A surface rich in arginine and aromatic side chains poses a double problem: a binder has to satisfy positive charges that water already solvates well, while also covering rings that prefer nonpolar company. The site considered here offered that mixture, on translation initiation factor 1A from unclassified Theionarchaea. The binder was a helical miniprotein of 84 residues. Every structure and every effect on binding came from computation, and none was measured.

The target sequence: MRILAKNRTESDQIGRIRFPKGREVIGRVVQMMGYGKMTVKCTDGKIRLCRIPGRFRNRLWIRVNDMVLVKPWELAEDEKGDIIYRYTRAQSHWLERKKKIRL

The starting binder: MIIPLDLKNLTPDDVDEFTSALAIMSDEEAEESLENFAKYSDKEVEKKFIEVMKKMPGYNPNDPGLKMFIKFILKIVKKARKKQ

Folding the sequences together gives this model.
Amino acid sequence: MRILAKNRTESDQIGRIRFPKGREVIGRVVQMMGYGKMTVKCTDGKIRLCRIPGRFRNRLWIRVNDMVLVKPWELAEDEKGDIIYRYTRAQSHWLERKKKIRL
Amino acid sequence: MIIPLDLKNLTPDDVDEFTSALAIMSDEEAEESLENFAKYSDKEVEKKFIEVMKKMPGYNPNDPGLKMFIKFILKIVKKARKKQ
Repeated sequence: MRILAKNRTESDQIGRIRFPKGREVIGRVVQMMGYGKMTVKCTDGKIRLCRIPGRFRNRLWIRVNDMVLVKPWELAEDEKGDIIYRYTRAQSHWLERKKKIRL
Repeated sequence: MIIPLDLKNLTPDDVDEFTSALAIMSDEEAEESLENFAKYSDKEVEKKFIEVMKKMPGYNPNDPGLKMFIKFILKIVKKARKKQ
């Protein structure tokens, strides 16, 4: 029972993966900078200073090595971005293995 | 989306999933997800959450983000208690 429910939960998590749209990129958190800011190494090869937007304030607990979805800012798009999603461990593993994401 | 959590049986995987889902939950979905917590005190909720979070990679007790996250959880539970 427990094992079956756990497998079903992981499958549900994979089904809920938020994929990048448009200019969004996936990244891995490198360093926490405080004040809701962190540096993120992104799949396009760029390191961005990212923030948690006000609508997610206090809803996200993000740590170093978490995989996140980043929406680059329109101005300074190579250097700055907003965090718009945090991937679970199961989702992160799946993305790395099945979509060949190297971070 | 609703991810029902049980305080007594809370695991690191539960917190991991809830943390990611919380960003896209409505306030009502978050309250329903934590409905079981309404019968416990704030101290009991905080203690159990921290106990579990200590087992997760990257735990830092001095992280301001951690403190704000816990405060938000307690805010949700307070609202859930009012709906009981």

In the starting model, the binder's first helix lay against the target's Arg86, Thr88 and Arg89, while its third and fourth helices and the loop between them gathered around the target's Trp61. Each design was compared with the template, the best binder up to that point, beginning with this one.

## Design 1: D16V/F69M

With D16V/F69M, predicted affinity fell sharply. Binder Asp16, in the first helix, had formed a salt bridge and a backbone hydrogen bond with target Arg86, packed on Thr88 and hydrogen-bonded to the Arg89 backbone. Binder Phe69 had rested on target Arg59 and Trp61. The variant could not be placed reliably. Losing the carboxylate was a plausible cause, though losing the ring may also have mattered.

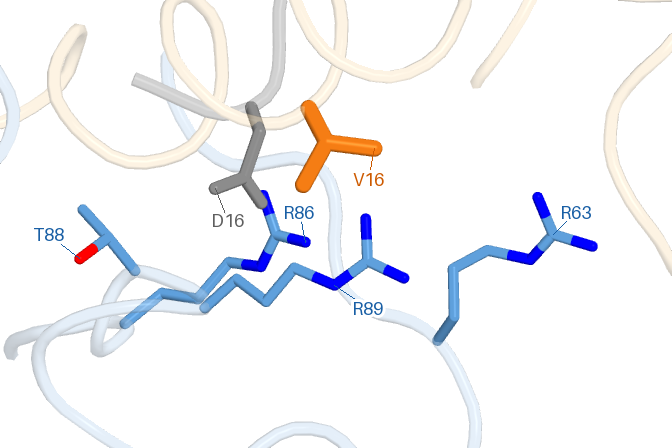
D16V near target Arg63, Arg86, Thr88 and Arg89, with the old side chain gray, the new one orange and target residues blue. Each close-up shows one of several predicted models, with close polar atoms joined by dashes; a bond that most other predictions lack is treated as absent in the text.

## Design 2: D16E/A23V

D16E/A23V was strongly disfavored by the calculation. Binder Glu16 kept its hold on target Arg86 and added a salt bridge to Arg63, but gave up Thr88 and the Arg89 backbone. Further along the helix, Val23 touched target Phe56 and Leu60, as alanine had, and also reached Tyr85. Either the longer acid or the branched valine could have strained the fit.

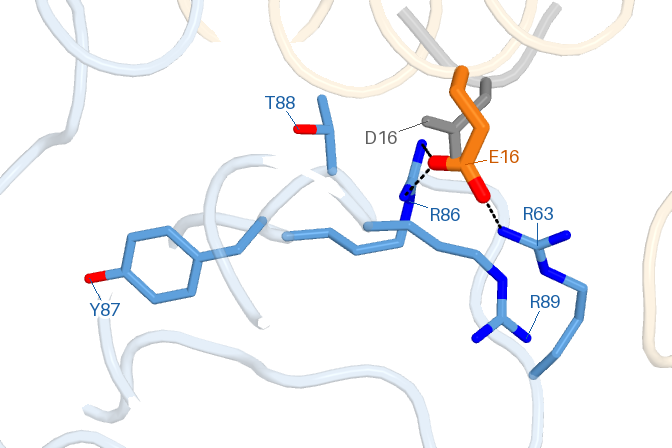
D16E beside target Arg63, Arg86, Thr88 and Arg89.

## Design 3: I3E/M56N

The modelled interaction got weaker with I3E/M56N. Binder position 3, in the opening loop, only grazed the target before and after. Binder Met56 had packed on target Trp61, whereas Asn56 hydrogen-bonded to Arg89. The binder shifted, losing several contacts, including its Pro57 backbone bond to target Arg63. Uncovering part of the tryptophan may have contributed.

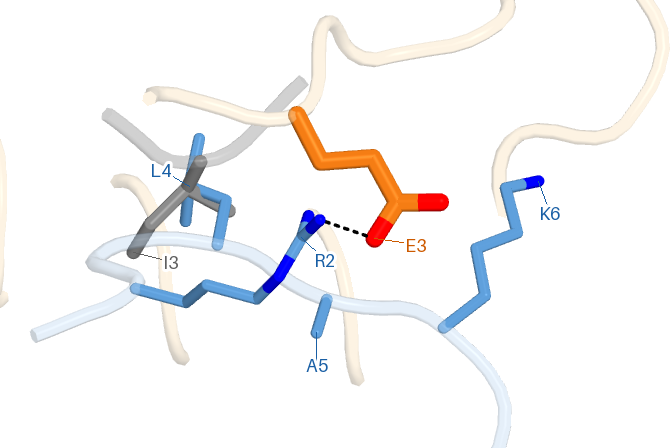
I3E near target Arg2, Leu4, Ala5 and Lys6, with the old binder overlaid on the new pose.

## Design 4: D16Q

D16Q alone brought a large decrease in predicted affinity. No dependable binding arrangement emerged to replace the network around binder Asp16. Glutamine can hydrogen-bond, but it is longer and uncharged, so the pocket beside target Arg86 apparently needed aspartate's charge, its short reach, or both.

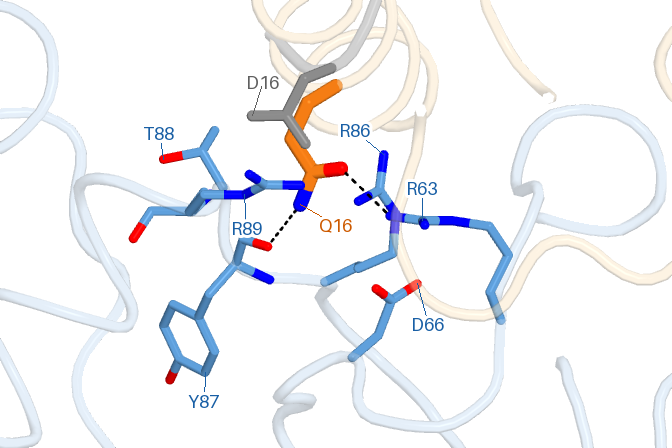
D16Q among target Arg63, Asp66, Arg86, Thr88 and Arg89.

## Design 5: S26D/M53R

The calculation disfavored S26D/M53R. Binder loop position 26 merely brushed target Arg59 in either form. In the third helix, Arg53 packed on target Trp61 as methionine had. Binder Asp63 gained a salt bridge to target Arg63, but binder Met56 left Trp61, and hydrogen bonds to target Thr88 and Arg63 disappeared. Bringing another positive charge to this basic surface may have been unhelpful.

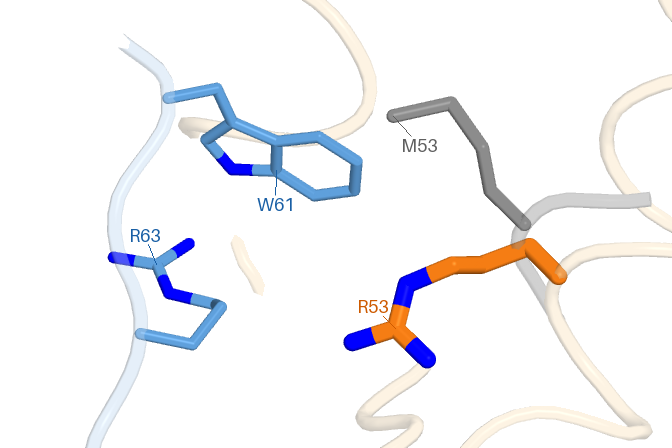
M53R beside target Trp61 and Arg63.

## Design 6: D13E/S20Q

D13E/S20Q left predicted affinity essentially unchanged. Both positions lay in the binder's first helix. Asp13 had paired with target Arg89, while Glu13 found no lasting partner. Ser20 had hydrogen-bonded to target Arg86 and the Thr88 backbone; Gln20 kept the Arg86 backbone bond, bonded to Tyr85 and Gln91, and packed on Tyr85 and Thr88. Gains and losses may have cancelled, and the template stayed.

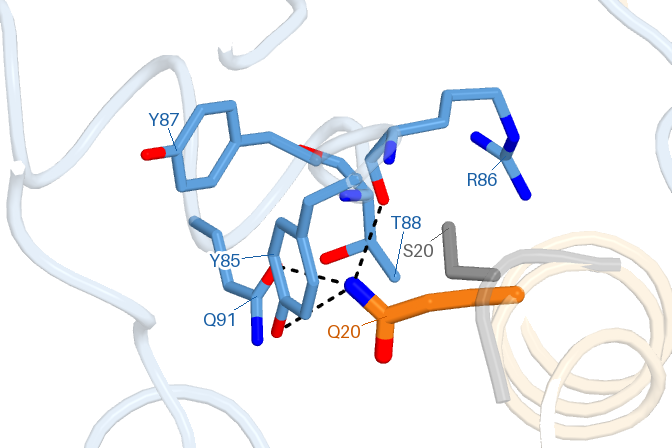
S20Q near target Tyr85, Arg86, Thr88 and Gln91.

## Design 7: D16T/L66M

For D16T/L66M, the modelled interaction became much weaker. Threonine removed the charge that binder Asp16 had offered target Arg86, and methionine replaced a fourth-helix leucine that had touched target Trp61. The binder's position became uncertain. The result echoed the earlier mutations of Asp16, although the methionine's share could not be separated.

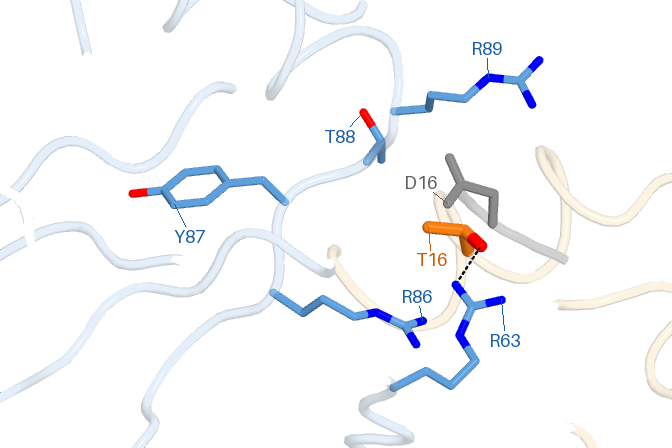
D16T near target Arg63, Arg86, Thr88 and Arg89.

## Design 8: M1L/L22E

Predicted affinity decreased with M1L/L22E. Binder Met1 had leaned on target Arg16, whereas Leu1 only skimmed Ile3 and Leu4. Binder Leu22 had packed on target Arg59 and bonded to it through the backbone, but Glu22 made no persistent contact, and the whole binder moved. An acid placed near an arginine did not guarantee a salt bridge; leucine's nonpolar surface perhaps suited the spot better.

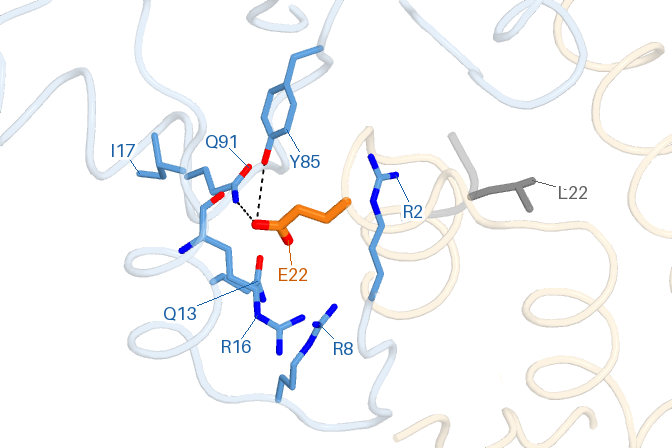
L22E with target Arg8, Gln13, Arg16 and Tyr85, the old binder superposed on the new pose.

## Design 9: E17L/M25F

E17L/M25F sent predicted affinity steeply down. Binder Glu17 had packed on target Gln13 and formed a salt bridge with Arg16, while the backbone of binder Met25, in a loop, had bonded to target Arg59. No convincing complex was obtained. The missing charge and the bulky ring were both possible causes.

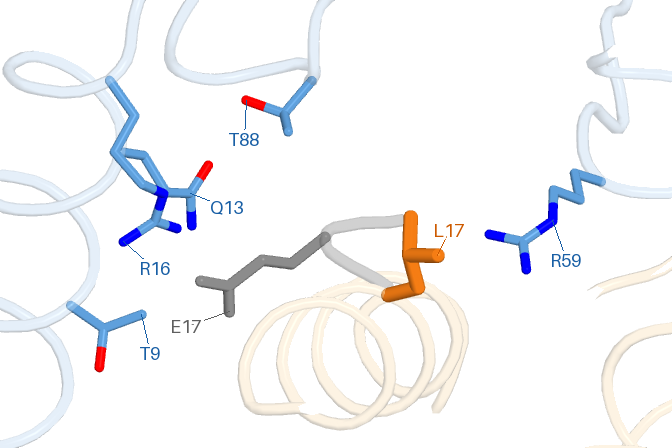
E17L near target Thr9, Gln13 and Arg16, with the variant overlaid on the template's pose.

## Design 10: S20K/A23V

S20K/A23V was heavily disfavored by the calculation, which found no trustworthy placement. Binder Ser20 had bonded to target Arg86 and Thr88, and Ala23 had nestled against Phe56 and Leu60. Lysine would have put a long, positive side chain beside Arg86, a likely source of repulsion, but valine was never tested alone.

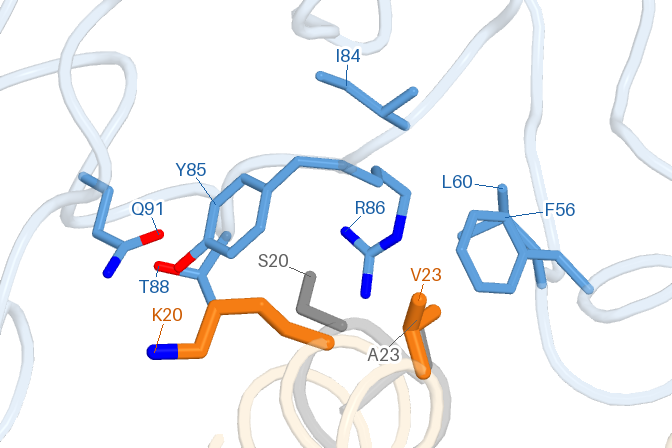
S20K/A23V with target Phe56, Leu60, Tyr85, Arg86 and Thr88.

## Design 11: S20Q/L66A

With S20Q/L66A, predicted affinity rose. Binder Gln20 again reached target Tyr85, Thr88 and Gln91. The smaller Ala66 still touched target Trp61, and binder Tyr59 now joined it there, although binder Asp63 lost its hydrogen bond to that ring. Since S20Q had made no net difference alongside D13E, roomier packing around the tryptophan was a reasonable, unproven explanation. This design became the template.

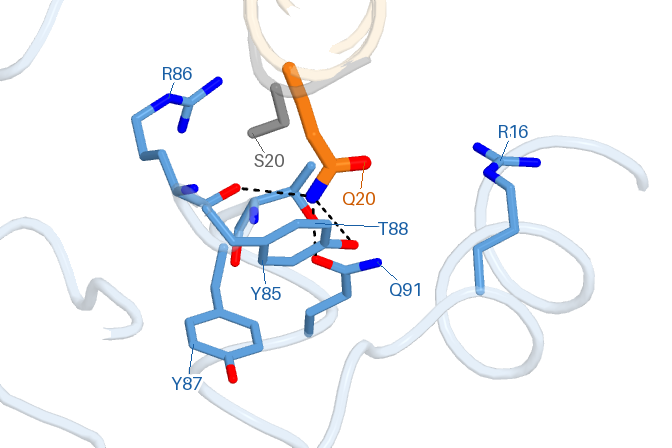
S20Q beside target Tyr85, Arg86, Thr88 and Gln91.

## Design 12: Q20S/A23T

Q20S/A23T made the modelled interaction stronger. The restored binder Ser20 recovered its hydrogen bonds to target Arg86 and the Thr88 backbone. Thr23 kept alanine's contacts with target Phe56 and Leu60 and added Tyr85, while binder Thr19 gained a bond to the Trp61 backbone. Valine had made the same contacts as Thr23 in a strongly disfavored pair, so those contacts alone did not explain the gain. The new template carried A23T and L66A.

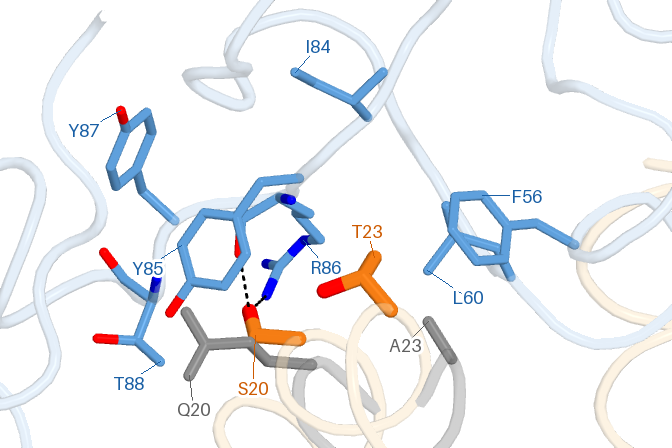
Q20S/A23T against target Phe56, Leu60, Tyr85, Arg86 and Thr88.

## Design 13: T23R/M68A

Predicted affinity fell a long way with T23R/M68A. Binder Arg23 kept target Phe56 and Tyr85 and engaged Ile84, but lost Leu60 and brought its charge close to target Arg18. Binder position 68, in the fourth helix, was peripheral in both forms. Repulsion and crowding at position 23 seemed the likelier cause.

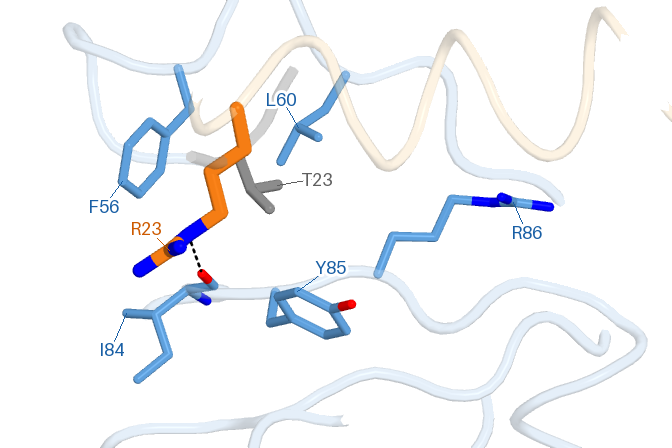
T23R among target Phe56, Leu60, Ile84 and Tyr85.

## Design 14: T23A/M56A

T23A/M56A also weakened the modelled interaction greatly. Binder Ala23 touched only target Tyr85, leaving Phe56 and Leu60. Ala56 still met target Trp61, though with less surface to offer than methionine, and binder Thr19 traded its bond to the Trp61 backbone for packing. Shrinking both side chains probably loosened the fit.

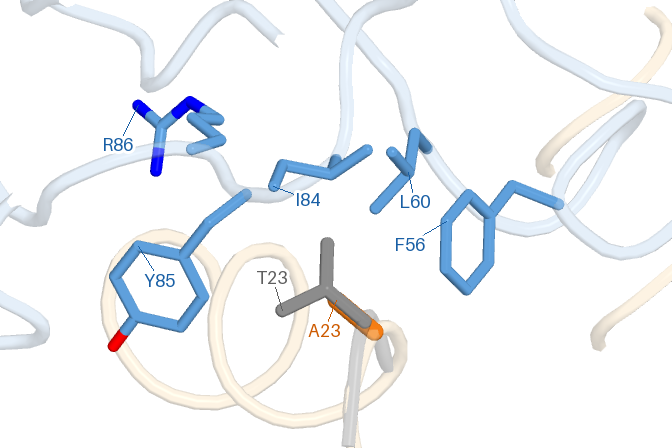
T23A beside target Phe56, Leu60 and Tyr85.

## Design 15: P57L

The single mutation P57L produced a large fall in predicted affinity, and no well-defined pose. Binder Pro57 had bonded to target Arg63 through its backbone. Leucine has the same carbonyl, so proline's value may have lain in holding this loop in shape next to target Trp61.

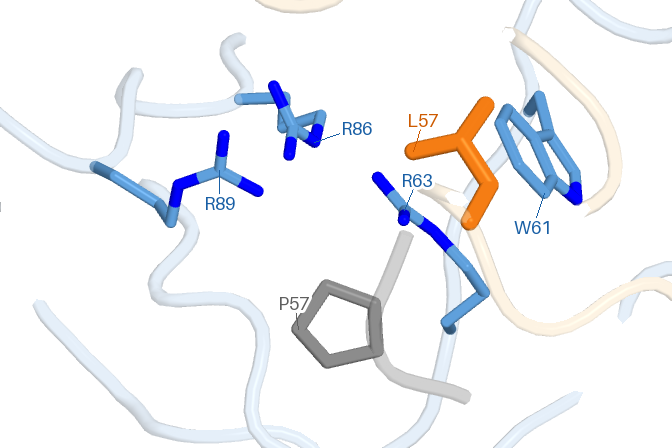
P57L near target Trp61, Arg63 and Arg89, with the variant laid over the template's pose.

## Design 16: E17D

The calculation was about indifferent to E17D. Binder Asp17 kept the salt bridge to target Arg16 and lost the packing on Gln13, suggesting that the ion pair tolerated either length of acid. The template retained Glu17.

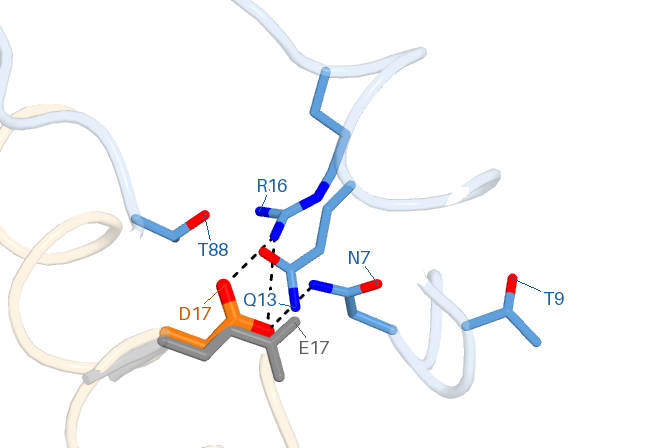
E17D near target Thr9, Gln13 and Arg16.

## Design 17: D16E

With D16E on its own, predicted affinity decreased sharply. Binder Glu16 paired with both target Arg63 and Arg86, and binder Glu17 gained a salt bridge to target Arg8. Yet the packing on Thr88 and the bond to the Arg89 backbone were gone. Because the charge was unchanged, the result pointed to geometry: extra salt bridges apparently could not replace aspartate's close fit.

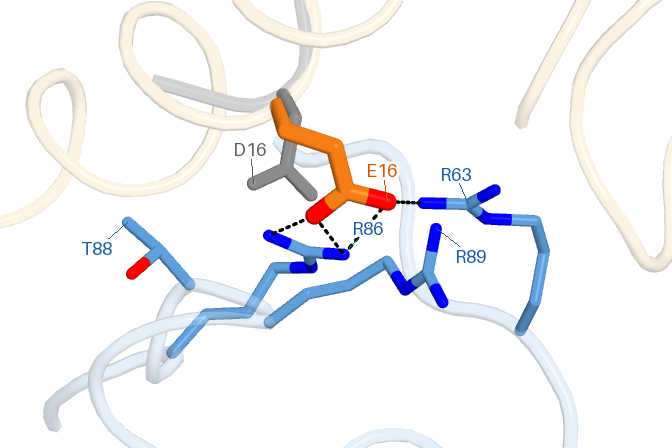
D16E with target Arg63, Arg86, Thr88 and Arg89.

## Design 18: T19N

T19N was favored by the calculation. In the binder's first helix, Thr19 had hydrogen-bonded to the target's Trp61 backbone and packed on Arg86. Asn19 kept that bond and packed on Trp61 instead. Its flat amide plausibly let one side chain serve both the backbone and the ring. The mutation was kept.

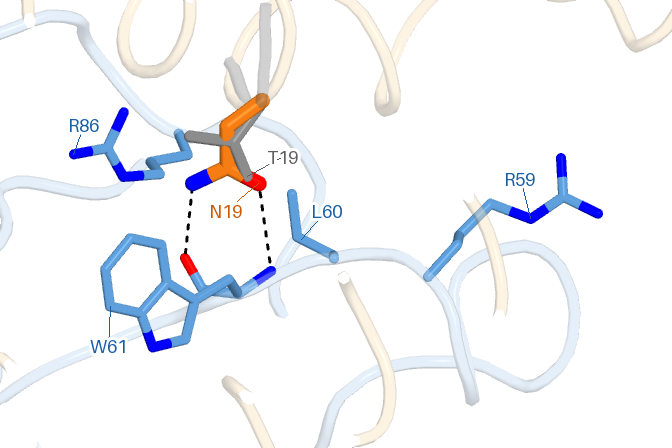
T19N among target Arg59, Leu60, Trp61 and Arg86.

## What the predictions favored

That last design was the best overall. It carried T19N/A23T/L66A, with a confidently modelled interface and a predicted affinity far above the starting binder's.

The final binder: MIIPLDLKNLTPDDVDEFNSALTIMSDEEAEESLENFAKYSDKEVEKKFIEVMKKMPGYNPNDPGAKMFIKFILKIVKKARKKQ

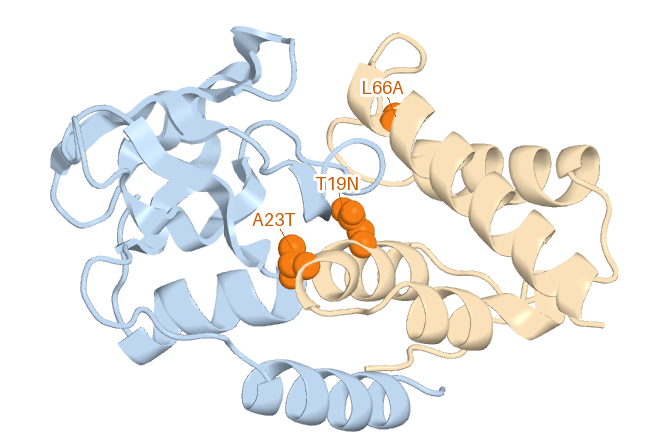
The final complex, with the target pale blue, the binder pale orange and the side chains that differ from the start as orange spheres.

The predictions favored a first helix anchored by binder Asp16, fitted against target Arg86, Thr88 and the Arg89 backbone. Around it they favored an acid at position 17 for target Arg16, asparagine at 19 for Trp61, and serine or glutamine at 20. Leucine at 22 and threonine at 23 covered target Arg59, Phe56, Leu60 and Tyr85. Around target Trp61, they favored a largely nonpolar cradle of binder Met53, Met56, Tyr59, a small Ala66 and Phe69, with Pro57 in the loop.

The clearest things to avoid were replacing Asp16, even with glutamate, and exchanging Pro57 for leucine. Designs with a positive charge at binder position 20, 23 or 53, an acid at 22, or a shorter side chain at 56 were also disfavored, though each carried a second mutation. On this basic surface, the calculation preferred precisely placed acids and snug packing to additional salt bridges.